The target is a bacterial transcriptional regulator of the TetR/AcrR family. Its site spans several helices and nearby loops, with hydrophobic side chains lying among charged ones.

Target sequence: MSRTHEMASTSRERLLDAAVSLIRTKGYTAMRVEDVCEATGLTKGSFFHHFASKEDLAMAAAERFSARADLMFSRAAFRDEPDALGRLLAYVDFRRGAMQGDLAGFTCLLGMLAQETYSTHPQLSQSCGQHIQDHAATLEPDIAAAKAAHAPDAEWTAHSLAMFTQAVVQGAFVLAKSQHDPAVAADCLDHLRRYLELSFNKPQAPPHAVPAPRSRRAAAARKS

The starting minibinder has 64 residues in a three-helix chain: DDDDEDEEMFEEFEKEFAKFFGLKPDKDSKDRKKYQQAFAAFMFNFMFSGNFEDIEEFLKKFFQ

Backbone model:
Amino acid sequence: MSRTHEMASTSRERLLDAAVSLIRTKGYTAMRVEDVCEATGLTKGSFFHHFASKEDLAMAAAERFSARADLMFSRAAFRDEPDALGRLLAYVDFRRGAMQGDLAGFTCLLGMLAQETYSTHPQLSQSCGQHIQDHAATLEPDIAAAKAAHAPDAEWTAHSLAMFTQAVVQGAFVLAKSQHDPAVAADCLDHLRRYLELSFNKPQAPPHAVPAPRSRRAAAARKS
Amino acid sequence: DDDDEDEEMFEEFEKEFAKFFGLKPDKDSKDRKKYQQAFAAFMFNFMFSGNFEDIEEFLKKFFQ
């Protein structure tokens, strides 16, 4: 008797959504099964019918969060940019634009869990990290195409740059939370955008050594 | 199944956003960039927060 047509969600889905909200606001360690039950109006018996533990709930919540994020990114307008570098820069603009409003509302559940649980619940931390890596991998085709066009001799790989973008995004969330200021995160992404522009606007590594001018300063400036 | 339900939910949120935002702007202008940023802010704050505040109030704050 749980169905109304547009408001119906299963008890399992309600528990997951409550977990996402509670973890994002108070953290995994502080969240109790009682909190989740209270937020949903479900009993502990109903909780344990669906999840063996708080960790089991958090694993499933992280998966649900990641799947919804993937769907959102797959439908986002930045994907319509015709040029690979343009799409990558538009992706950064999309992430920057989201850094508004409630801190818990725009920051990442996965990064928070990965950091909090890396020593106490390594499987949960690893699962969250894998979701972040999977998201980074979705950028690799555009990064690789942009590299081929603009920086074919660059030493960095599409994978390493994709991971770097996510490191910046996650670090931006940390700083925004600690300072209670979304603008801090937006500023970080402005720097990321400029870094990407530079990475592709000056595509060459130094060529093989052309005989350097005889620089006496460089040759004589040996220090211990 | 779960994937189909998530897509339907996402489509419903897109419709709610378009209703309050009005017509989609032209793809080749500053309005398109502002639309993309507003959409990102809307989706992250509404879809992933677990709470749906008044969409009209959110959009008013964003476009002040």
């Amino acid at each position: 008797m749980s169905r109304t047509h547009e408001m119906a969600s299963t008890s399992r889905e309600r528990l997951l959504d409550a977990a996402v909200s509670l973890i994002r606001t108070k953290g995994y360690t502080a969240m109790r099964v009682e909190d989740v039950c209270e937020a949903t109006g479900l009993t502990k018996g109903s909780f344990f019918h669906h999840f063996a533990s708080k960790e089991d709930l958090a694993m499933a919540a992280a998966e649900r969060f990641s799947a919804r994020a993937d769907l959102m990114f797959s439908r986002a307008a930045f994907r319509d940019e015709p040029d690979a570098l343009g799409r990558l820069l538009a992706y950064v603009d999309f992430r920057r634009g989201a850094m508004q409003g409630d801190l818990a509302g725009f920051t990442c559940l996965l990064g928070m869990l990965a950091q909090e649980t890396y020593s106490t619940h390594p499987q949960l931390s690893q699962s969250c990290g894998q979701h972040i890596q999977d998201h980074a991998a979705t950028l690799e085709p555009d990064i690789a195409a942009a590299k081929a066009a603009h920086a074919p001799d660059a030493e960095w790989t599409a994978h390493s740059l994709a991971m770097f973008t996510q490191a910046v995004v996650q670090g931006a969330f940390v700083l925004a939370k600690s300072q209670h200021d979304p603008a801090v995160a937006a500023d970080c992404l402005d720097h990321l955008r400029r870094y990407l522009e530079l990475s592709f606007n000056k595509p060459q590594a130094p060529p093989h050594a052309v005989p350097a001018p005889r620089s006496r300063r460089a040759a004589a400036a040996r220090k211990s | 199944d779960d994937d189909d339900e998530d897509e339907e939910m996402f489509e419903e949120f897109e419709k709610e956003f378009a209703k309050f935002f009005g017509l989609k702007p032209d793809k080749d202008s500053k309005d398109r960039k502002k639309y993309q940023q507003a959409f990102a802010a809307f989706m992250f704050n509404f879809m992933f927060s677990g709470n749906f505040e008044d969409i009209e109030e959110f959009l008013k704050k964003f476009f002040q």

Nothing here is measured: all structures and effects on binding are computed. Each variant makes replacements in the parent, the best binder so far.

What would you expect if Met9Ala and Phe44Met were applied to the binder?

Result: Expect weaker binding. The parent's Met9, in helix 1, rests against target Arg68, while its Phe44, in helix 2, sits among target Met72, Phe73, Phe94 and Ala98. Smaller side chains may sacrifice packing, but the variant cannot be placed reliably. The parent stays.

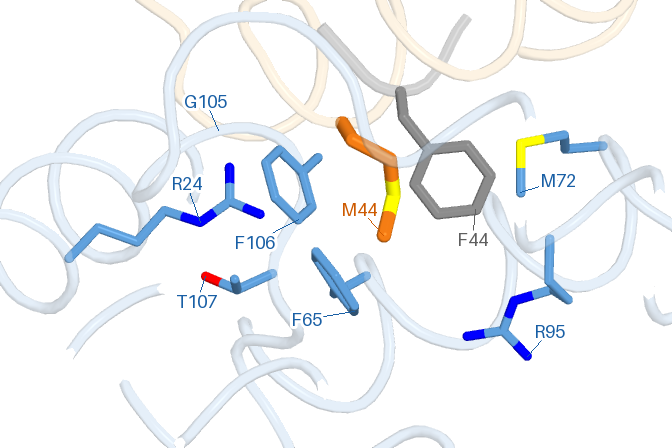
Phe44Met near target Met72 and Phe106, with the old side chain gray, the new one orange and target residues blue. Each close-up shows one of several predicted models, with close polar atoms joined by dashes; the text goes by what most predictions agree on, which may be fewer bonds.

Is the combination Glu5Arg, Lys30Glu, Phe48Asn and Phe52Tyr neutral for binding?

Result: No, it is predicted to be beneficial. Binder Arg5 turns a like-charge encounter with target Glu13 into a salt bridge and hydrogen-bonds to the backbone of target Ala8. As the pose shifts, binder Asn48 trades aromatic packing for a hydrogen bond to the backbone of target Gly105. Either could help, whereas binder positions 30 and 52 make little or no contact. All four carry forward.

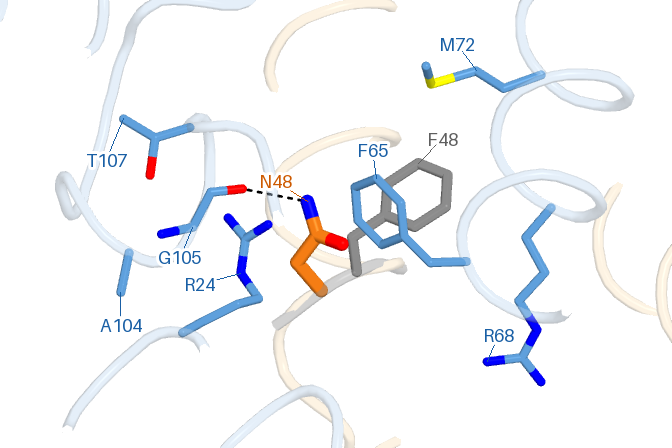
Phe48Asn with target Arg24, Phe65 and Gly105.

True or false: with Asp1Gly and Arg32Gln, the binder no longer binds as well as the parent.

Result: False; it is predicted to bind better. Binder position 1 has no lasting contact, and position 32 loses its salt bridge to target Glu81. The benefit may be indirect: new contacts include a hydrogen bond from binder Asn48 to the backbone of target Thr107. Both replacements are kept.

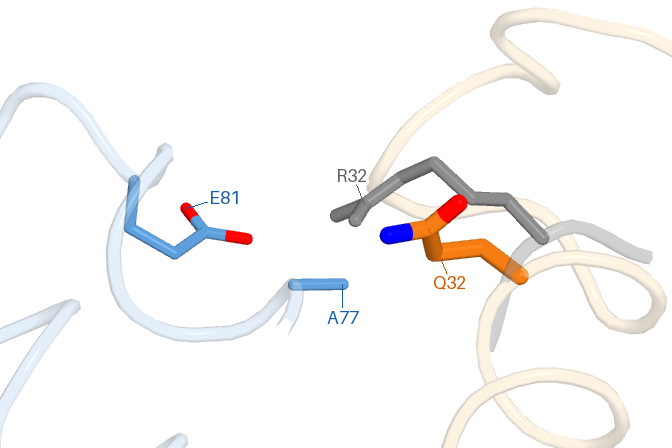
Arg32Gln with target Ala77 and Glu81.

Could Phe44Met and Met47Val give the binder a tighter hold?

Result: Yes, the modelled hold is tighter. Binder Met44 keeps target Met72 and Ala98 as neighbours, exchanging Phe73 and Arg95 for Phe106. Binder Val47 still meets target Phe65, Arg68, Ala69 and Met72. A flexible chain beside a compact one may fit this surface better, and Phe44Met is evidently tolerated in this company. This variant becomes the parent.

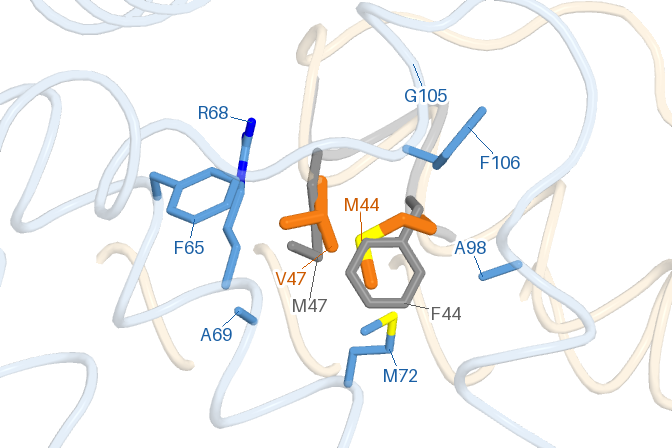
Phe44Met and Met47Val with target Phe65, Met72 and Phe106.

Is binding lost with Asp2Gln, Phe10Met, Glu16Gln and Met44Val?

Result: Yes, predicted binding declines sharply. Binder positions 10 and 44 keep their partners, but the pose shifts. Binder Asn45 loses its backbone hydrogen bond with target Gly105, and binder Glu7 its salt bridge with target Arg75. The smaller hydrophobic side chains perhaps fill the site poorly. The parent stays.

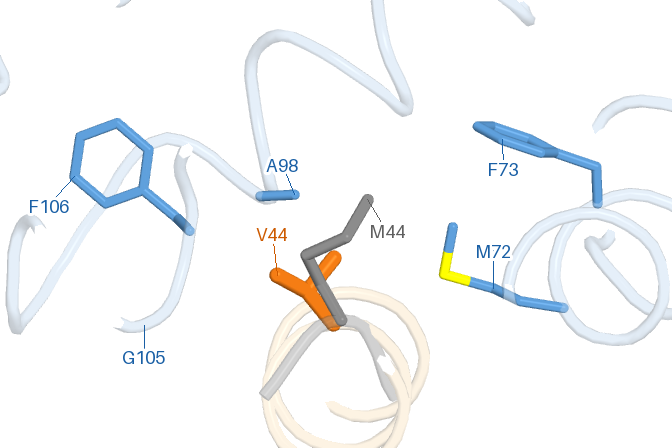
Met44Val with target Met72, Ala98 and Phe106.

For the Met9Ala and Phe63Leu variant, in which direction does binding move, if any?

Result: Downward: computed binding deteriorates greatly. Neither position touches the target consistently, before or after. Binder Glu7 loses its bridge to target Arg75 while binder Phe39 reaches target Phe94, which hardly explains so large a drop. Neither replacement is kept.

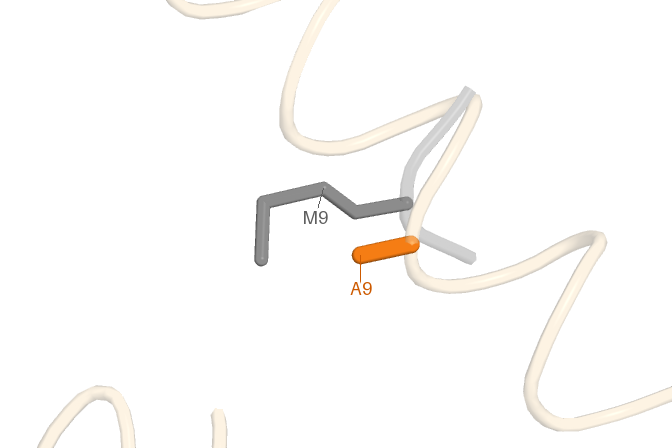
Met9Ala, with no target residue near enough to draw.

What would you expect from Arg5Lys, Ala41Arg, Met43Val and Met44Leu?

Result: Expect much weaker binding. No dependable complex emerges. The parent's Ala41 grazes target Gly97 and Ala98, where arginine may be too bulky, and branched residues may not reproduce the fit of its two methionines against target Met72. The parent stays.

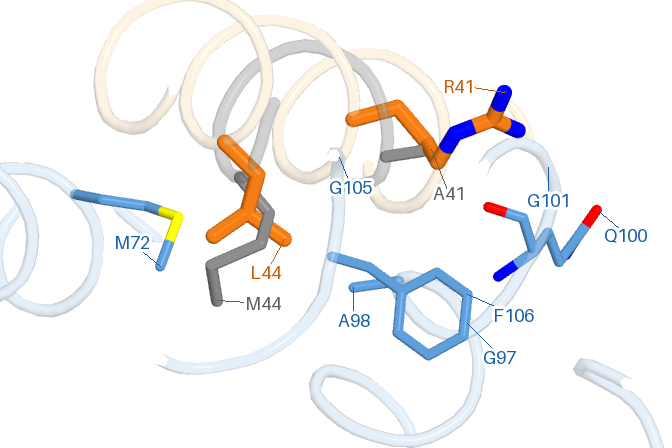
Met44Leu and Ala41Arg with target Met72, Gly97 and Ala98.

Are Asp6Glu, Met43Val, Met44Val and Asp54Pro together a neutral change?

Result: No, they are predicted to be highly detrimental. The variant's placement is uncertain. Two short valines may leave target Met72 poorly covered, and lengthening binder Asp6 could disturb its salt bridge with target Arg68. Nothing carries forward.

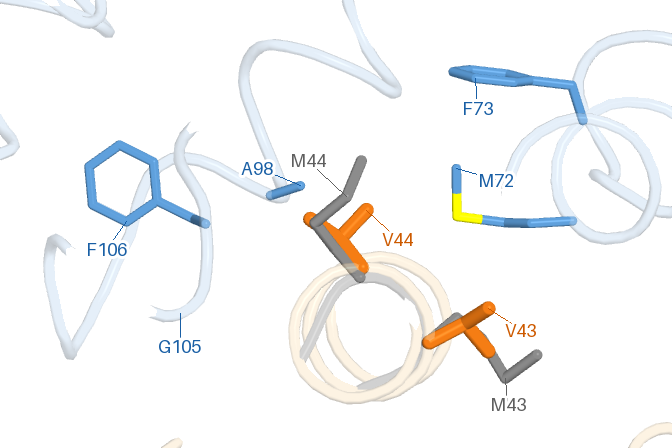
Met44Val and Met43Val with target Met72 and Phe106.

True or false: with Gln37Glu, Asn45His, Asp54Glu and Ile55Ser, the binder falls short of the parent.

Result: True, it is predicted to bind far less well. Binder positions 37 and 45 keep their respective contacts with target Gly97 and Gly105, though binder Asp6 stops packing against target Arg68. The interface explains little. Binder Ile55, in helix 3, has no lasting target contact, so serine there might instead weaken the binder's fold. The parent stays.

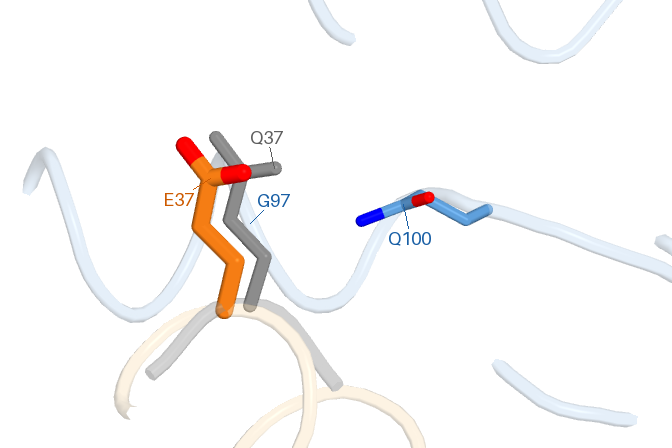
Gln37Glu with target Gly97 and Gln100.

Could Asp2Glu, Asn48Ala, Ser49Tyr and Tyr52Gln tighten the binder's hold?

Result: No, the modelled hold is much looser. Binder Ala48 cannot make asparagine's hydrogen bonds to target Arg24 and Gly105, and binder Asn45 loses its backbone bond to that glycine. New bonds from binder Tyr49 to target Asp102 and Gly105, and from binder Glu2 to target Arg12 and Arg64, apparently fail to compensate. The variant is dropped.

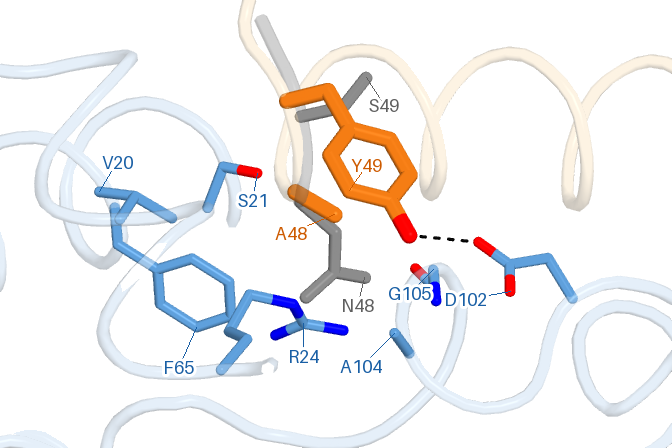
Asn48Ala and Ser49Tyr with target Arg24, Asp102 and Gly105.

Is binding lost with Asp3Glu, Lys19Asp, Gln37Glu and Ser49Thr?

Result: No, a gain is predicted. Binder Glu37 still lies against target Gly97, binder Thr49 brushes target Ala104 and Gly105, and binder Ala41 now meets target Gln100. Binder Glu3 and Asp19 make no lasting contact. Extra negative charge may suit this arginine-rich site, although Gln37Glu also appeared in a much poorer variant and cannot take the credit alone. All four carry forward.

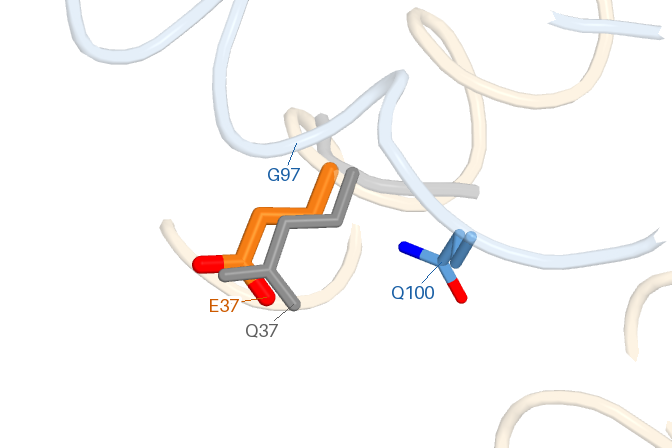
Gln37Glu beside target Gly97 and Gln100.

For the Glu7Ala and Phe46Tyr variant, in which direction does binding move, if any?

Result: Neither: predicted binding is about the same. Binder position 7 loses its salt bridge to target Arg75, and binder Tyr46 only skims target Arg68. That bridge therefore seems dispensable, perhaps because binder Glu14 pairs with the same arginine. The parent stays.

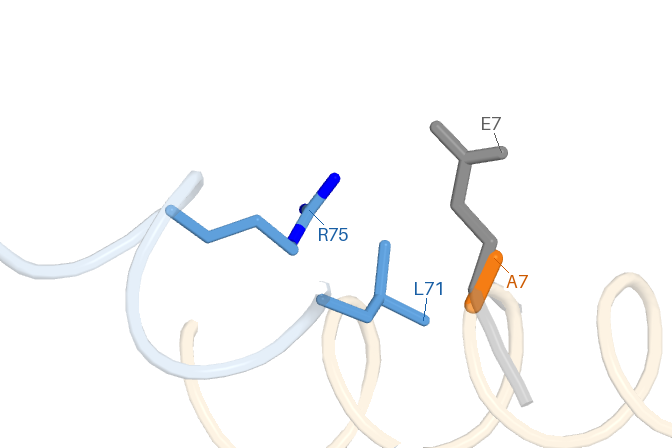
Glu7Ala with target Leu71 and Arg75.

What would you expect if Arg5Tyr and Val47His were applied?

Result: Expect far weaker binding. The variant finds no convincing position on the target. Tyrosine lacks the charge to pair with target Glu13, and the larger, polar histidine probably fits badly among target Phe65, Arg68, Ala69 and Met72. Neither is kept.

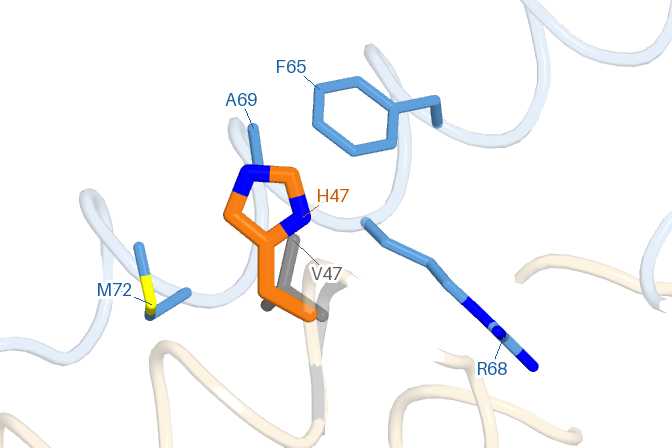
Val47His with target Phe65, Arg68, Ala69 and Met72.

Is the combination Phe10Met, Glu14Lys, Ala40Met and Asp54Glu neutral for binding?

Result: No, it is predicted to be very detrimental. Without a trustworthy complex, the reasons are tentative. Binder Lys14 would put positive charge beside target Arg75, and binder Met40 may crowd target Phe94 and Ala98 where alanine fits. The parent stays.

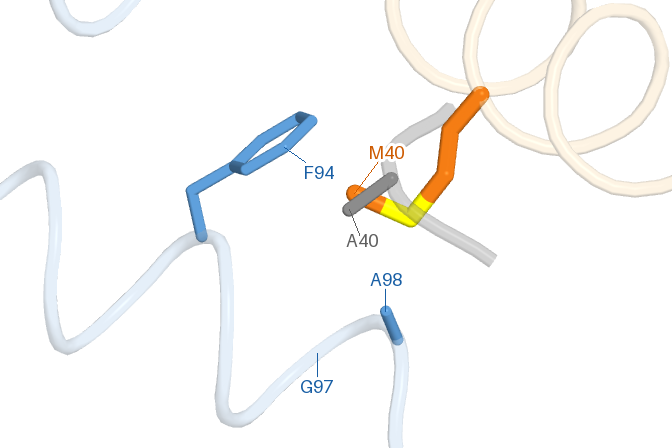
Ala40Met with target Phe94, Gly97 and Ala98.

True or false: with Phe10His, Glu12Tyr, Met44Gln and Phe46Trp, the binder no longer binds as well as the parent.

Result: True, it is predicted to bind much less well. Binder His10 and Gln44 both lose contact with target Met72, suggesting that polar groups suit this patch poorly. Binder Trp46 still meets target Arg68, but binder Asn48 loses its hydrogen bond to target Arg24. Nothing carries forward.

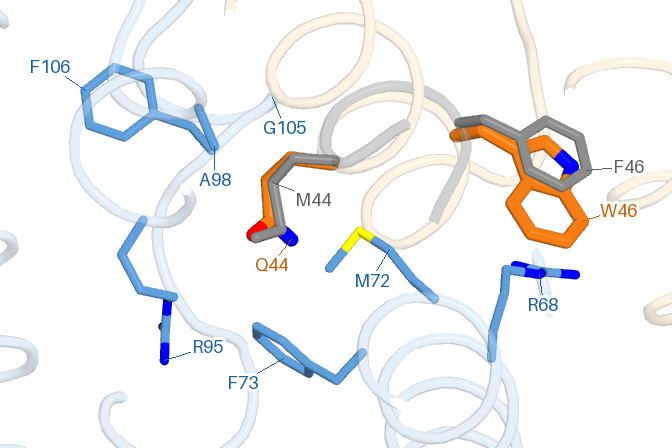
Met44Gln and Phe46Trp with target Arg68, Met72 and Phe106.

The best design overall is the parent formed by adding Asp3Glu, Lys19Asp, Gln37Glu and Ser49Thr. It has a confidently modelled interface and is predicted to bind far better than the start.

Final sequence: GDEDRDEEMFEEFEKEFADFFGLKPDKDSEDQKKYQEAFAAFMMNFVNTGNYEDIEEFLKKFFQ

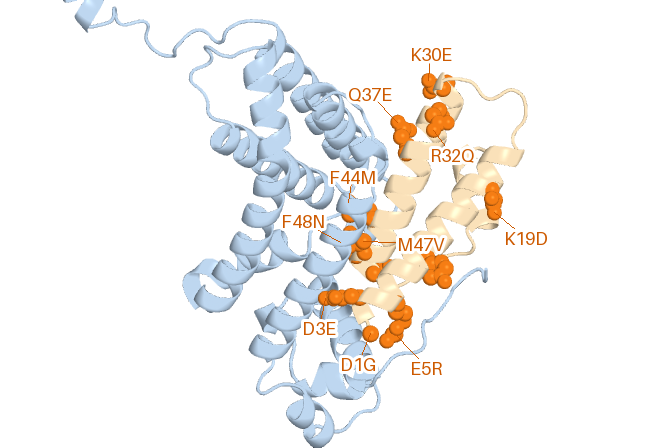
The final complex, with the target pale blue, the binder pale orange and side chains that differ from the start as orange spheres.

Because replacements always come in groups, each position's preference is an inference. The predictions favor a hydrophobic centre, with binder Phe10, Met43, flexible Met44 and compact Val47 around target Met72, and small binder residues at 40 and 41. Beside it, they favor binder Asn48 hydrogen-bonding to target Arg24 and Gly105, with the backbone of binder Asn45 also engaging that glycine. Along helix 1, they favor complementary charges: binder Arg5, Asp6 and Glu14 facing target Glu13, Arg68 and Arg75, respectively.

They argue against combinations that put polar residues at binder positions 10, 44 or 47, valine at 43 or 44, bulk at 40 or 41, or like charges opposite the target's. They also suggest caution in trimming binder Met9, Ile55 or Phe63, since variants that do so fare poorly even when those residues have no lasting target contact.